# Fitting a minibinder to the ribonuclease P protein

How can a small helical protein complement a surface where greasy side chains lie among lysines and arginines? Hydrophobic groups favor burial, while charges need water or a polar partner. This was the problem posed by the target, the protein component of ribonuclease P from Brevibacillus.

Target sequence: MHRSHRLKKNEQFQAVFQRGSSAANKQFVLYSAKQEGQAAFRAGISVSKKIGNAVVRNRVKRLIREAVARMESDIPVGLDLVIIARPGVEAMTLEAIEQSLLHVMKRAKVIKQAPVHNGKRDGKRG

The binder had 76 residues, forming an acidic loop followed by two helices.

Starting sequence: QEEEEEEEEDGLYGDLRQYRIMSIALRVATQKIKALRRKARRSRRARRRLRAALRLFRMLKTDFDAFLKYYRAVYQ

This is the structural model for those sequences.
């Protein structure tokens, strides 16, 4: 995930929590809120200290950023996201993280993919 | 090139940011639960939304309490 897609300021996080919608699964809590404009999406990532030491948390953040980058084209413009990683995520592969994020992104209506394709089905089975 | 991206999160500033973020999320969730409880007396839709909001609150609270124990042990 490129630096230009990062949500950094505390006030931006607060706005997302106050105005946005939320969804969760076992590994993630996801908030989404509309921007005032139609700029590219931004995402902020929060990884709990309970997940591990600095090395573990940095790895988890890197994997989450990579997973978001892989679904980047499916994320609408004009959204700010906050992704909160929960304990258990530290044991997951990149592919597992990607599938879990896609799942919660669909619950949050960030990604509206009809039943169709990509993600879980053919790419995994080859 | 990658070293700069991650290292700032691990100090006091990163921990203060995490504290603030999680506390705001809990405060907003609490406010949402209060509003939904009033509506849930008269609406099945609000009652379903209340159950979902409570589930989310429990997840956030569990994670926040674990973080607070860490935070106080390190900085207090």
């Amino acid at each position: 995930m490129h630096r230009s897609h990062r949500l950094k300021k505390n006030e931006q996080f607060q706005a997302v929590f106050q105005r946005g919608s939320s969804a969760a699964n076992k590994q993630f809590v996801l908030y989404s809120a509309k921007q005032e404009g139609q700029a590219a999406f931004r995402a902020g990532i929060s990884v709990s200290k309970k997940i591990g030491n600095a090395v573990v948390r940095n790895r988890v953040k890197r994997l989450i950023r990579e997973a978001v980058a892989r679904m980047e084209s499916d994320i609408p413009v004009g959204l700010d996201l906050v992704i909160i990683a929960r304990p258990g995520v530290e044991a997951m592969t990149l592919e597992a993280i990607e599938q879990s994020l896609l799942h919660v992104m669909k619950r949050a209506k960030v990604i509206k993919q009809a039943p169709v394709h990509n993600g879980k089905r053919d790419g995994k089975r080859g | 090139q990658e070293e700069e991206e991650e290292e700032e999160e691990d100090g006091l500033y990163g921990d203060l940011r995490q504290y603030r973020i999680m506390s705001i999320a809990l405060r907003v969730a609490t406010q949402k639960i209060k509003a939904l409880r009033r509506k849930a007396r008269r609406s099945r839709r609000a009652r379903r939304r209340l159950r979902a909001a409570l589930r989310l609150f429990r997840m956030l609270k569990t994670d926040f309490d674990a973080f607070l124990k860490y935070y106080r042990a390190v900085y207090q």

All structures and binding outcomes here were predicted by computation, and none was measured. In each trial, a script mutated the best design so far, called the reference. Residues belong to the binder unless labelled as the target's.

## 1. Ile21Lys and Leu56Asp

Ile21, in helix 1, rested against target Phe13 and Phe17, while Leu56, in helix 2, touched target Val29. The prediction gave reason to expect much weaker binding with these mutations. No reliable binding geometry emerged, plausibly because charges are costly to bury against hydrophobic partners, though either mutation could have been responsible.

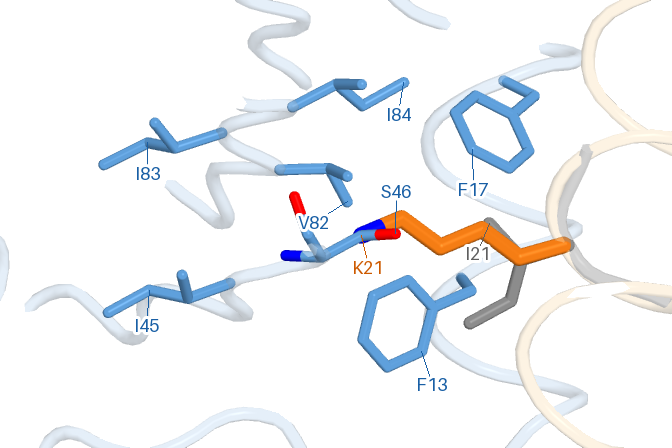
Ile21Lys overlaid on the reference pose near target Phe13 and Phe17, with the old side chain gray, the new one orange and target residues blue. Here and below, any dashes link polar atoms that lie close in one sampled model; the text counts only contacts that most of the models share.

## 2. Leu56Asn and Tyr70Leu

In helix 2, Leu56 met target Val29 and Tyr70 lay against target Lys49. When both were mutated, predicted binding fell steeply. The binder could not be placed with confidence. A polar amide may have suited the valine poorly, but neither mutation was tested alone.

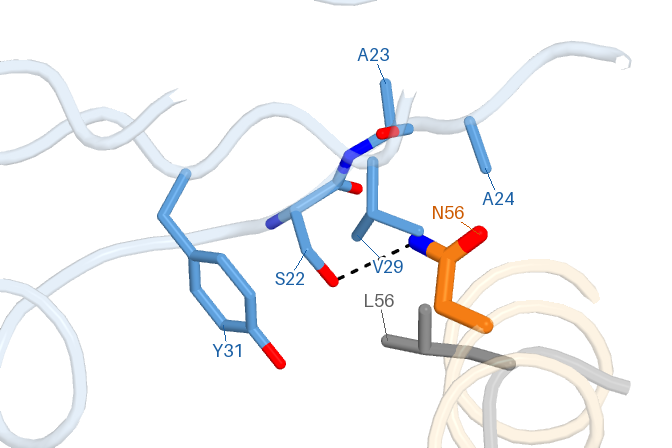
Leu56Asn near target Ala24, Val29 and Tyr31.

## 3. Ile24Met

Ile24, in helix 1, contacted target Gln14 and Phe17. Versus the reference, the variant was predicted to bind about equally well, and it was not kept. Methionine retained the same partners, suggesting that either hydrophobic side chain could serve. A new salt bridge from Glu7 to target Lys61 brought no evident benefit.

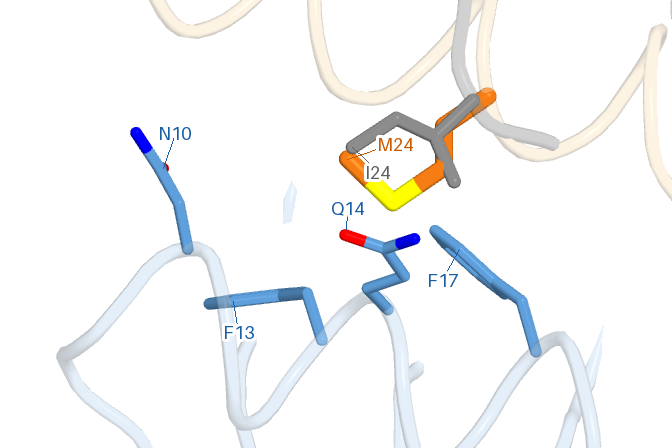
Ile24Met beside target Gln14 and Phe17.

## 4. Gln18Tyr

Gln18, in helix 1, formed a hydrogen bond with target Ser46. Following Gln18Tyr, the binder was predicted to bind more strongly, and it became the reference. Tyrosine lay against target Val47 and Ser48, and Met22 gained contact with target Ile84. The ring's broad surface probably outweighed the lost hydrogen bond.

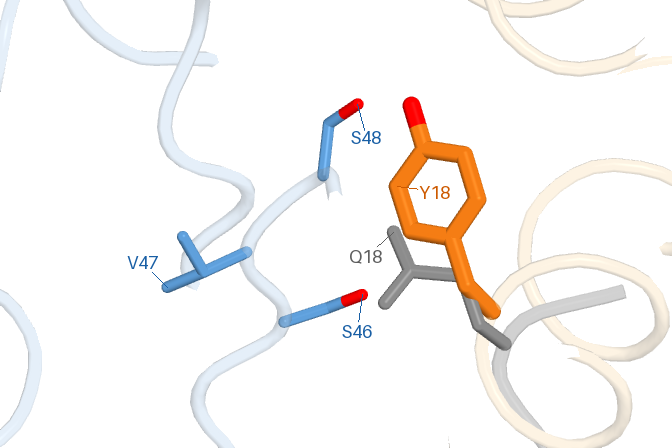
Gln18Tyr beside target Ser46, Val47 and Ser48.

## 5. Arg17Tyr and Ala25Leu

In helix 1, Arg17 hydrogen-bonded to the backbone of target Lys8, and Ala25 touched target Phe17. Together, the mutations decreased the binder's computed affinity. Tyr17 reached target Phe13 and the backbone of target Leu7, while Leu25 met target Phe17 and Tyr31. However, the binder shifted, and Lys32 lost its hydrogen bond to target Gly20. The new side chains may have fitted only by disturbing the wider interface.

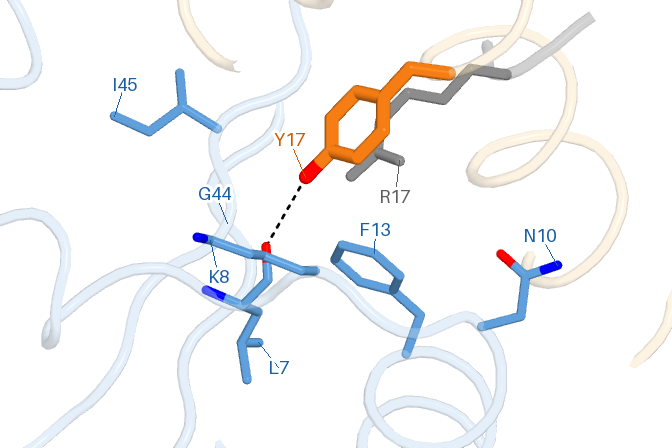
Arg17Tyr near target Leu7, Lys8 and Phe13.

## 6. Arg20Lys and Ala25Arg

Also in helix 1, Arg20 grazed target Asn10, and Ala25 sat against target Phe17. This pair was expected to weaken binding greatly. No dependable complex emerged. Forcing a long, charged arginine into an alanine's space seemed a likelier cause than the conservative swap at position 20.

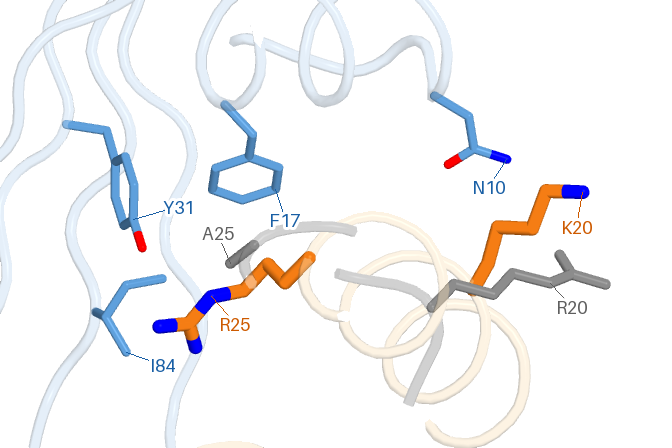
Ala25Arg and Arg20Lys with target Asn10, Phe17, Tyr31 and Ile84.

## 7. Glu5Asp and Val74Thr

In the current reference, neither Glu5 in the loop nor Val74 in helix 2 had a lasting target contact. With both mutations made, predicted binding went up, and both were carried forward. Asp5 formed a salt bridge with target Arg6, Thr74 had no steady partner, and Asp63 gained contact with target Pro87. The charge pairing may have helped, although its contribution was not isolated.

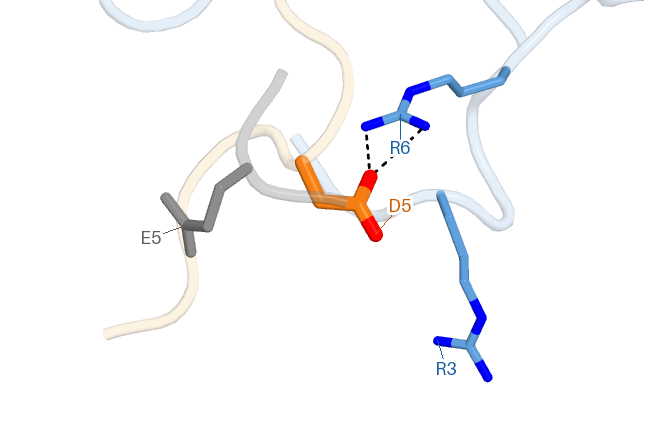
Glu5Asp near target Arg3 and Arg6, with the old binder overlaid on the new pose.

## 8. Ile24Met and Tyr70Leu

Ile24 touched target Gln14 and Phe17, while Tyr70 both leaned on and hydrogen-bonded to target Lys49. Versus the reference, this variant was the stronger predicted binder and took its place. Met24 added target Phe13 to its partners, Leu70 spanned target Lys49 and Lys50, and Thr74 reached target Lys49, though Asp63 left target Pro87. Ile24Met alone had been neutral earlier, pointing to Leu70 or the combination. Leucine may have suited the lysines' hydrocarbon stems.

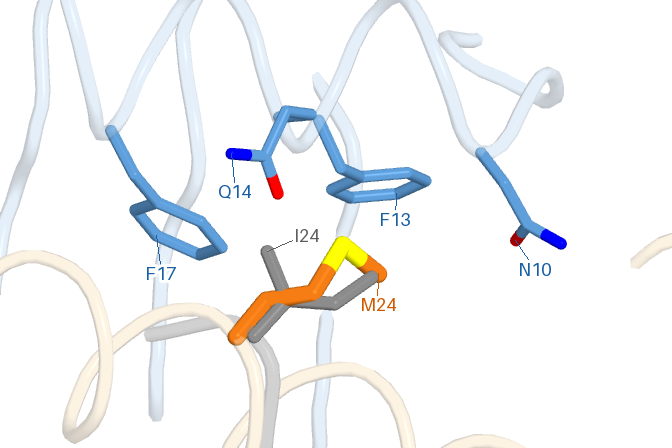
Ile24Met among target Phe13, Gln14 and Phe17.

## 9. Glu8Gly and Phe67Gln

Glu8, in the loop, had no regular partner, whereas Phe67, in helix 2, rested on target Lys49. Following these mutations, the modelled binder bound far more weakly. Gly8 stayed unengaged, and Gln67 hydrogen-bonded to target Ser48 and the backbone of target Lys49 and Lys50. Thr74 lost its contact. The new bonds perhaps failed to replace the ring's packing.

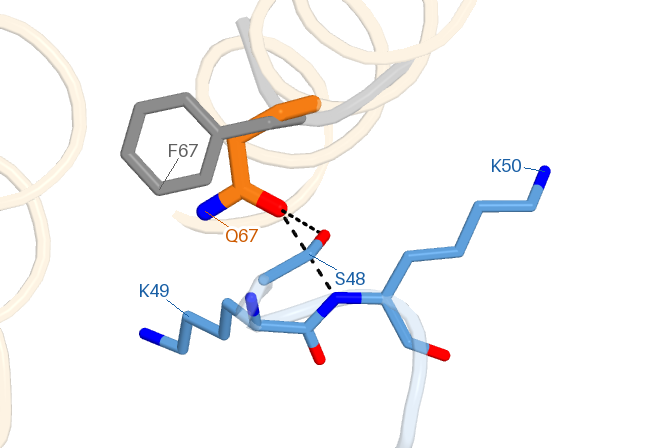
Phe67Gln beside target Ser48, Lys49 and Lys50.

## 10. Asp15Tyr and Asp63Ser

Asp15, in helix 1, formed a salt bridge with target Lys49, as did Asp63, in helix 2, with target Arg86. The mutations sharply decreased predicted affinity. Tyr15 still touched the lysine, Ser63 only brushed target Pro87, and Thr74 disengaged. Losing the salt bridges was the likely cost, in unknown proportions.

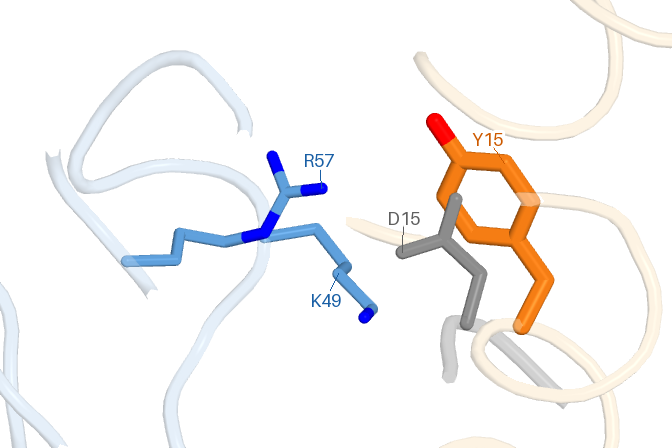
Asp15Tyr near target Lys49 and Arg57.

## 11. Phe67Gln

Here the ring resting on target Lys49 was replaced with no accompanying mutation. There was reason to expect much weaker binding as a result. Gln67 again hydrogen-bonded to the target backbone, and Thr74 again lost contact. This mutation alone thus sufficed for a large predicted loss, perhaps because an amide must give up bonds to water before making new ones.

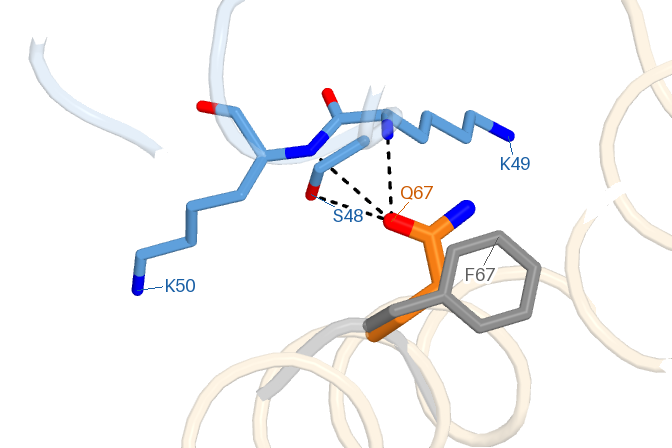
Phe67Gln with target Ser48, Lys49 and Lys50.

## 12. Val28Ile

Val28, in helix 1, touched target Phe17 and Gln18. With isoleucine there, predicted binding stayed about level, and the reference was retained. The partners were unchanged, suggesting room for an extra carbon but little reward for it.

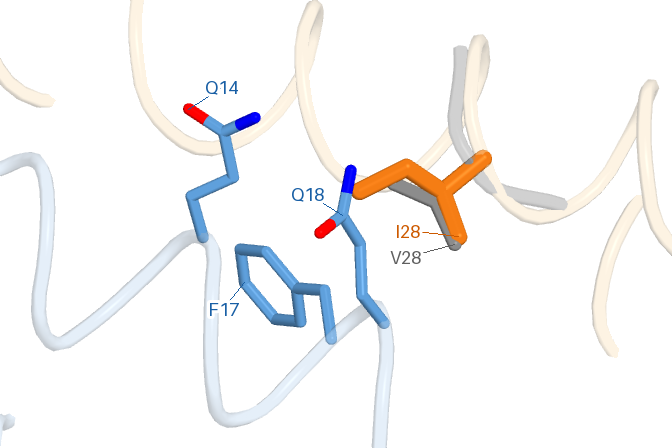
Val28Ile beside target Phe17 and Gln18.

## 13. Asp63Trp

Asp63 paired with the positive charge of target Arg86. Versus the reference, the tryptophan variant was predicted to be much the weaker binder. Its ring contacted target Val29, Ile84, Arg86 and Pro87, while Ala66 parted from target Lys50. Broader packing apparently could not replace the salt bridge.

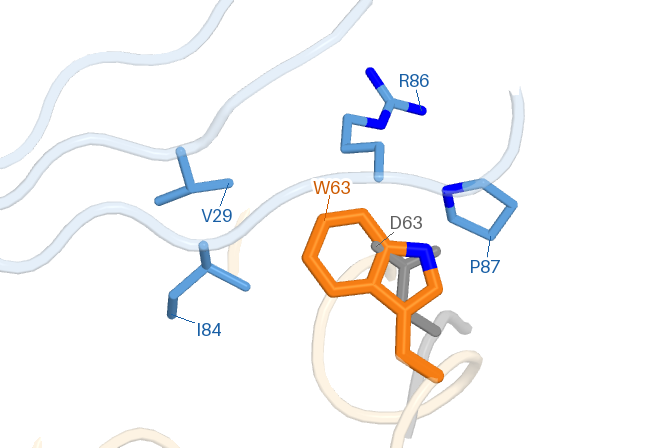
Asp63Trp among target Val29, Ile84, Arg86 and Pro87.

## 14. Met22Val

Met22, in helix 1, lay against target Ile84. Following Met22Val, the binder was predicted to bind about as strongly as before, so methionine stayed. Valine kept the contact, Leu60 also reached target Ile84, and Asp10 met target Ala54. A smaller hydrophobic residue seemed sufficient.

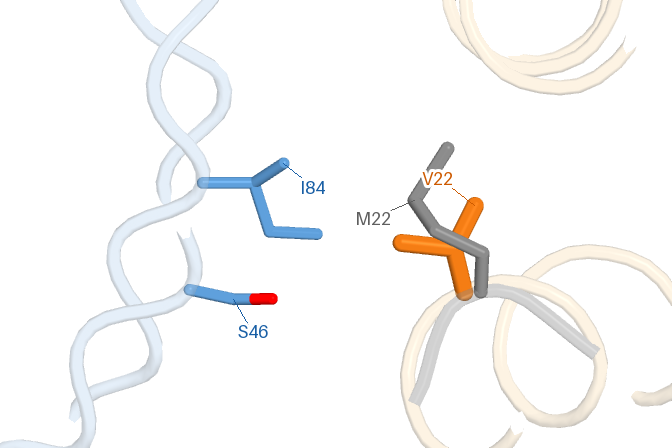
Met22Val near target Ser46 and Ile84.

## 15. Glu9Met and Tyr75Trp

Glu9, in the loop, skimmed target Lys61, and Tyr75, in helix 2, lightly touched target Lys49. These mutations lowered the binder's computed affinity. Neither new residue found a stable partner, and Thr74 lost target Lys49. Removing negative charge near a basic surface may have mattered, but the contacts offered no clear explanation.

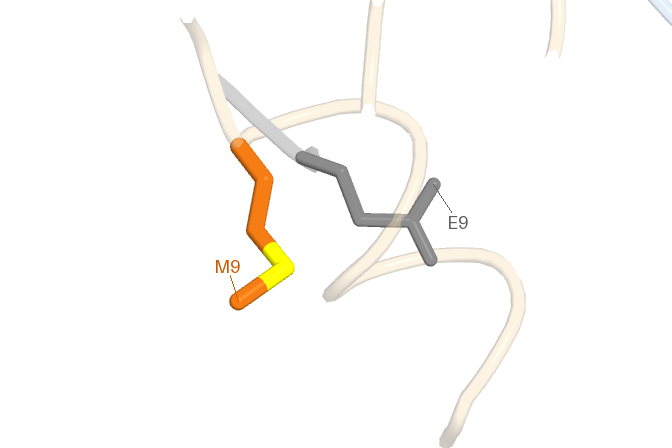
Glu9Met, with no target residue close enough to be drawn.

## 16. Tyr18Gln and Thr74Val

These mutations restored the starting residues where Tyr18 covered target Ser46, Val47 and Ser48, and Thr74 touched target Lys49. The pair was expected to make binding far weaker. Gln18 hydrogen-bonded to the backbone of target Val47, Val74 had no lasting partner, and Met22 and Leu60 lost hydrophobic contacts. This fitted the benefit of tyrosine in trial 4, though position 74 may also have contributed.

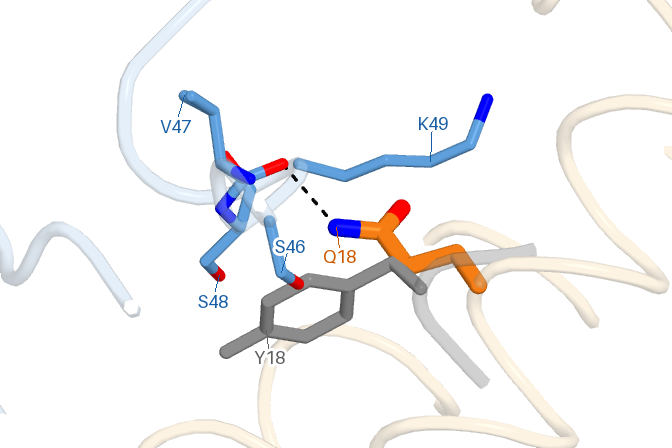
Tyr18Gln beside target Ser46, Val47 and Ser48.

## 17. Gly11Ala and Arg17Tyr

Gly11, in the loop, made no consistent contact, and Arg17 now rested on target Phe13. When both were replaced, predicted binding went down. Ala11 grazed target Asn58, and Tyr17 touched target Phe13 and Ser46, which did not explain the decline. Both variants carrying Arg17Tyr lost ground, but neither isolated it.

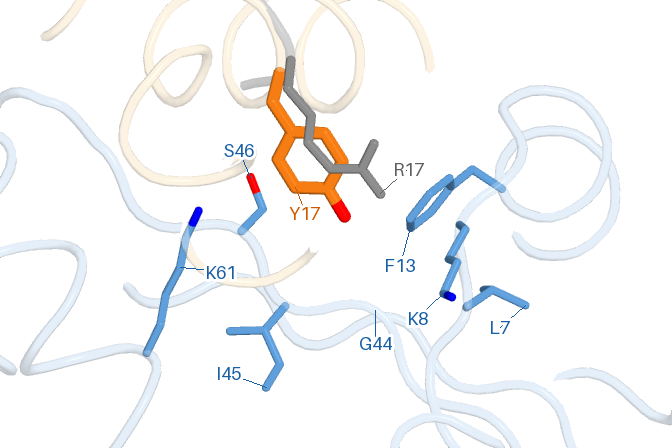
Arg17Tyr near target Phe13 and Ser46.

## 18. Ile21Tyr and Asp63Gln

Ile21 nestled against target Phe13, Phe17 and Ser46, while Asp63 paired with target Arg86. Versus the reference, this variant was a far weaker predicted binder. It had no trustworthy placement on the target. Crowding by tyrosine, loss of the negative charge, or both could have been responsible.

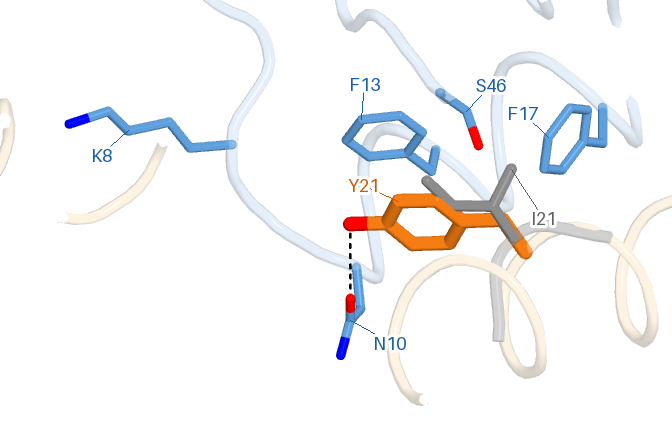
Ile21Tyr near target Phe13, Phe17 and Ser46.

## The final design and what this target favors

The best design came from trial 8 and carried Glu5Asp, Gln18Tyr, Ile24Met, Tyr70Leu and Val74Thr. It was predicted to bind far more strongly than the starting design, through a confidently modelled interface.

Final sequence: QEEEDEEEEDGLYGDLRYYRIMSMALRVATQKIKALRRKARRSRRARRRLRAALRLFRMLKTDFDAFLKLYRATYQ

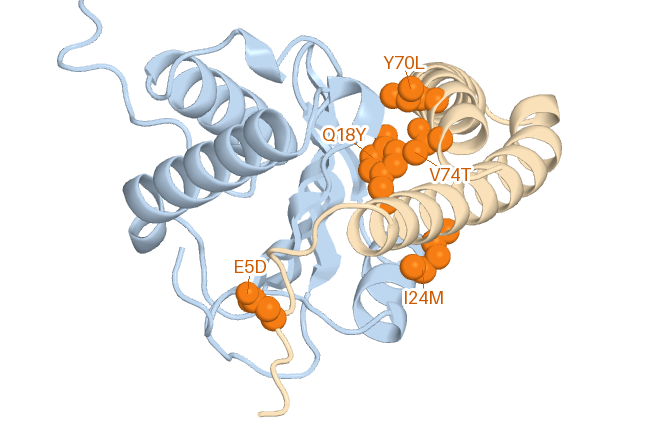
The final complex, with the target pale blue, the binder pale orange and side chains that differ from the start as orange spheres.

The predictions favored a hydrophobic center. Ile21, Met24, Ala25 and Val28 gathered around target Phe17, Leu56 and Leu60 covered target Val29, and Met22 met target Ile84. Positions 22, 24 and 28 tolerated modest hydrophobic swaps. Aromatic rings were preferred to glutamine at position 18, along target Ser46 to Ser48, and at position 67, against target Lys49, where Leu70 and Thr74 also packed.

Around this center, the predictions favored acids facing basic residues, most clearly Asp63 opposite target Arg86 and, less certainly, Asp15 opposite target Lys49. On the evidence of paired mutations, they discouraged charge or extra bulk at positions 21 and 25, and polar residues at 56. They also argued against trading the salt bridge at 63 for more packing, or the ring at 67 for more hydrogen bonds.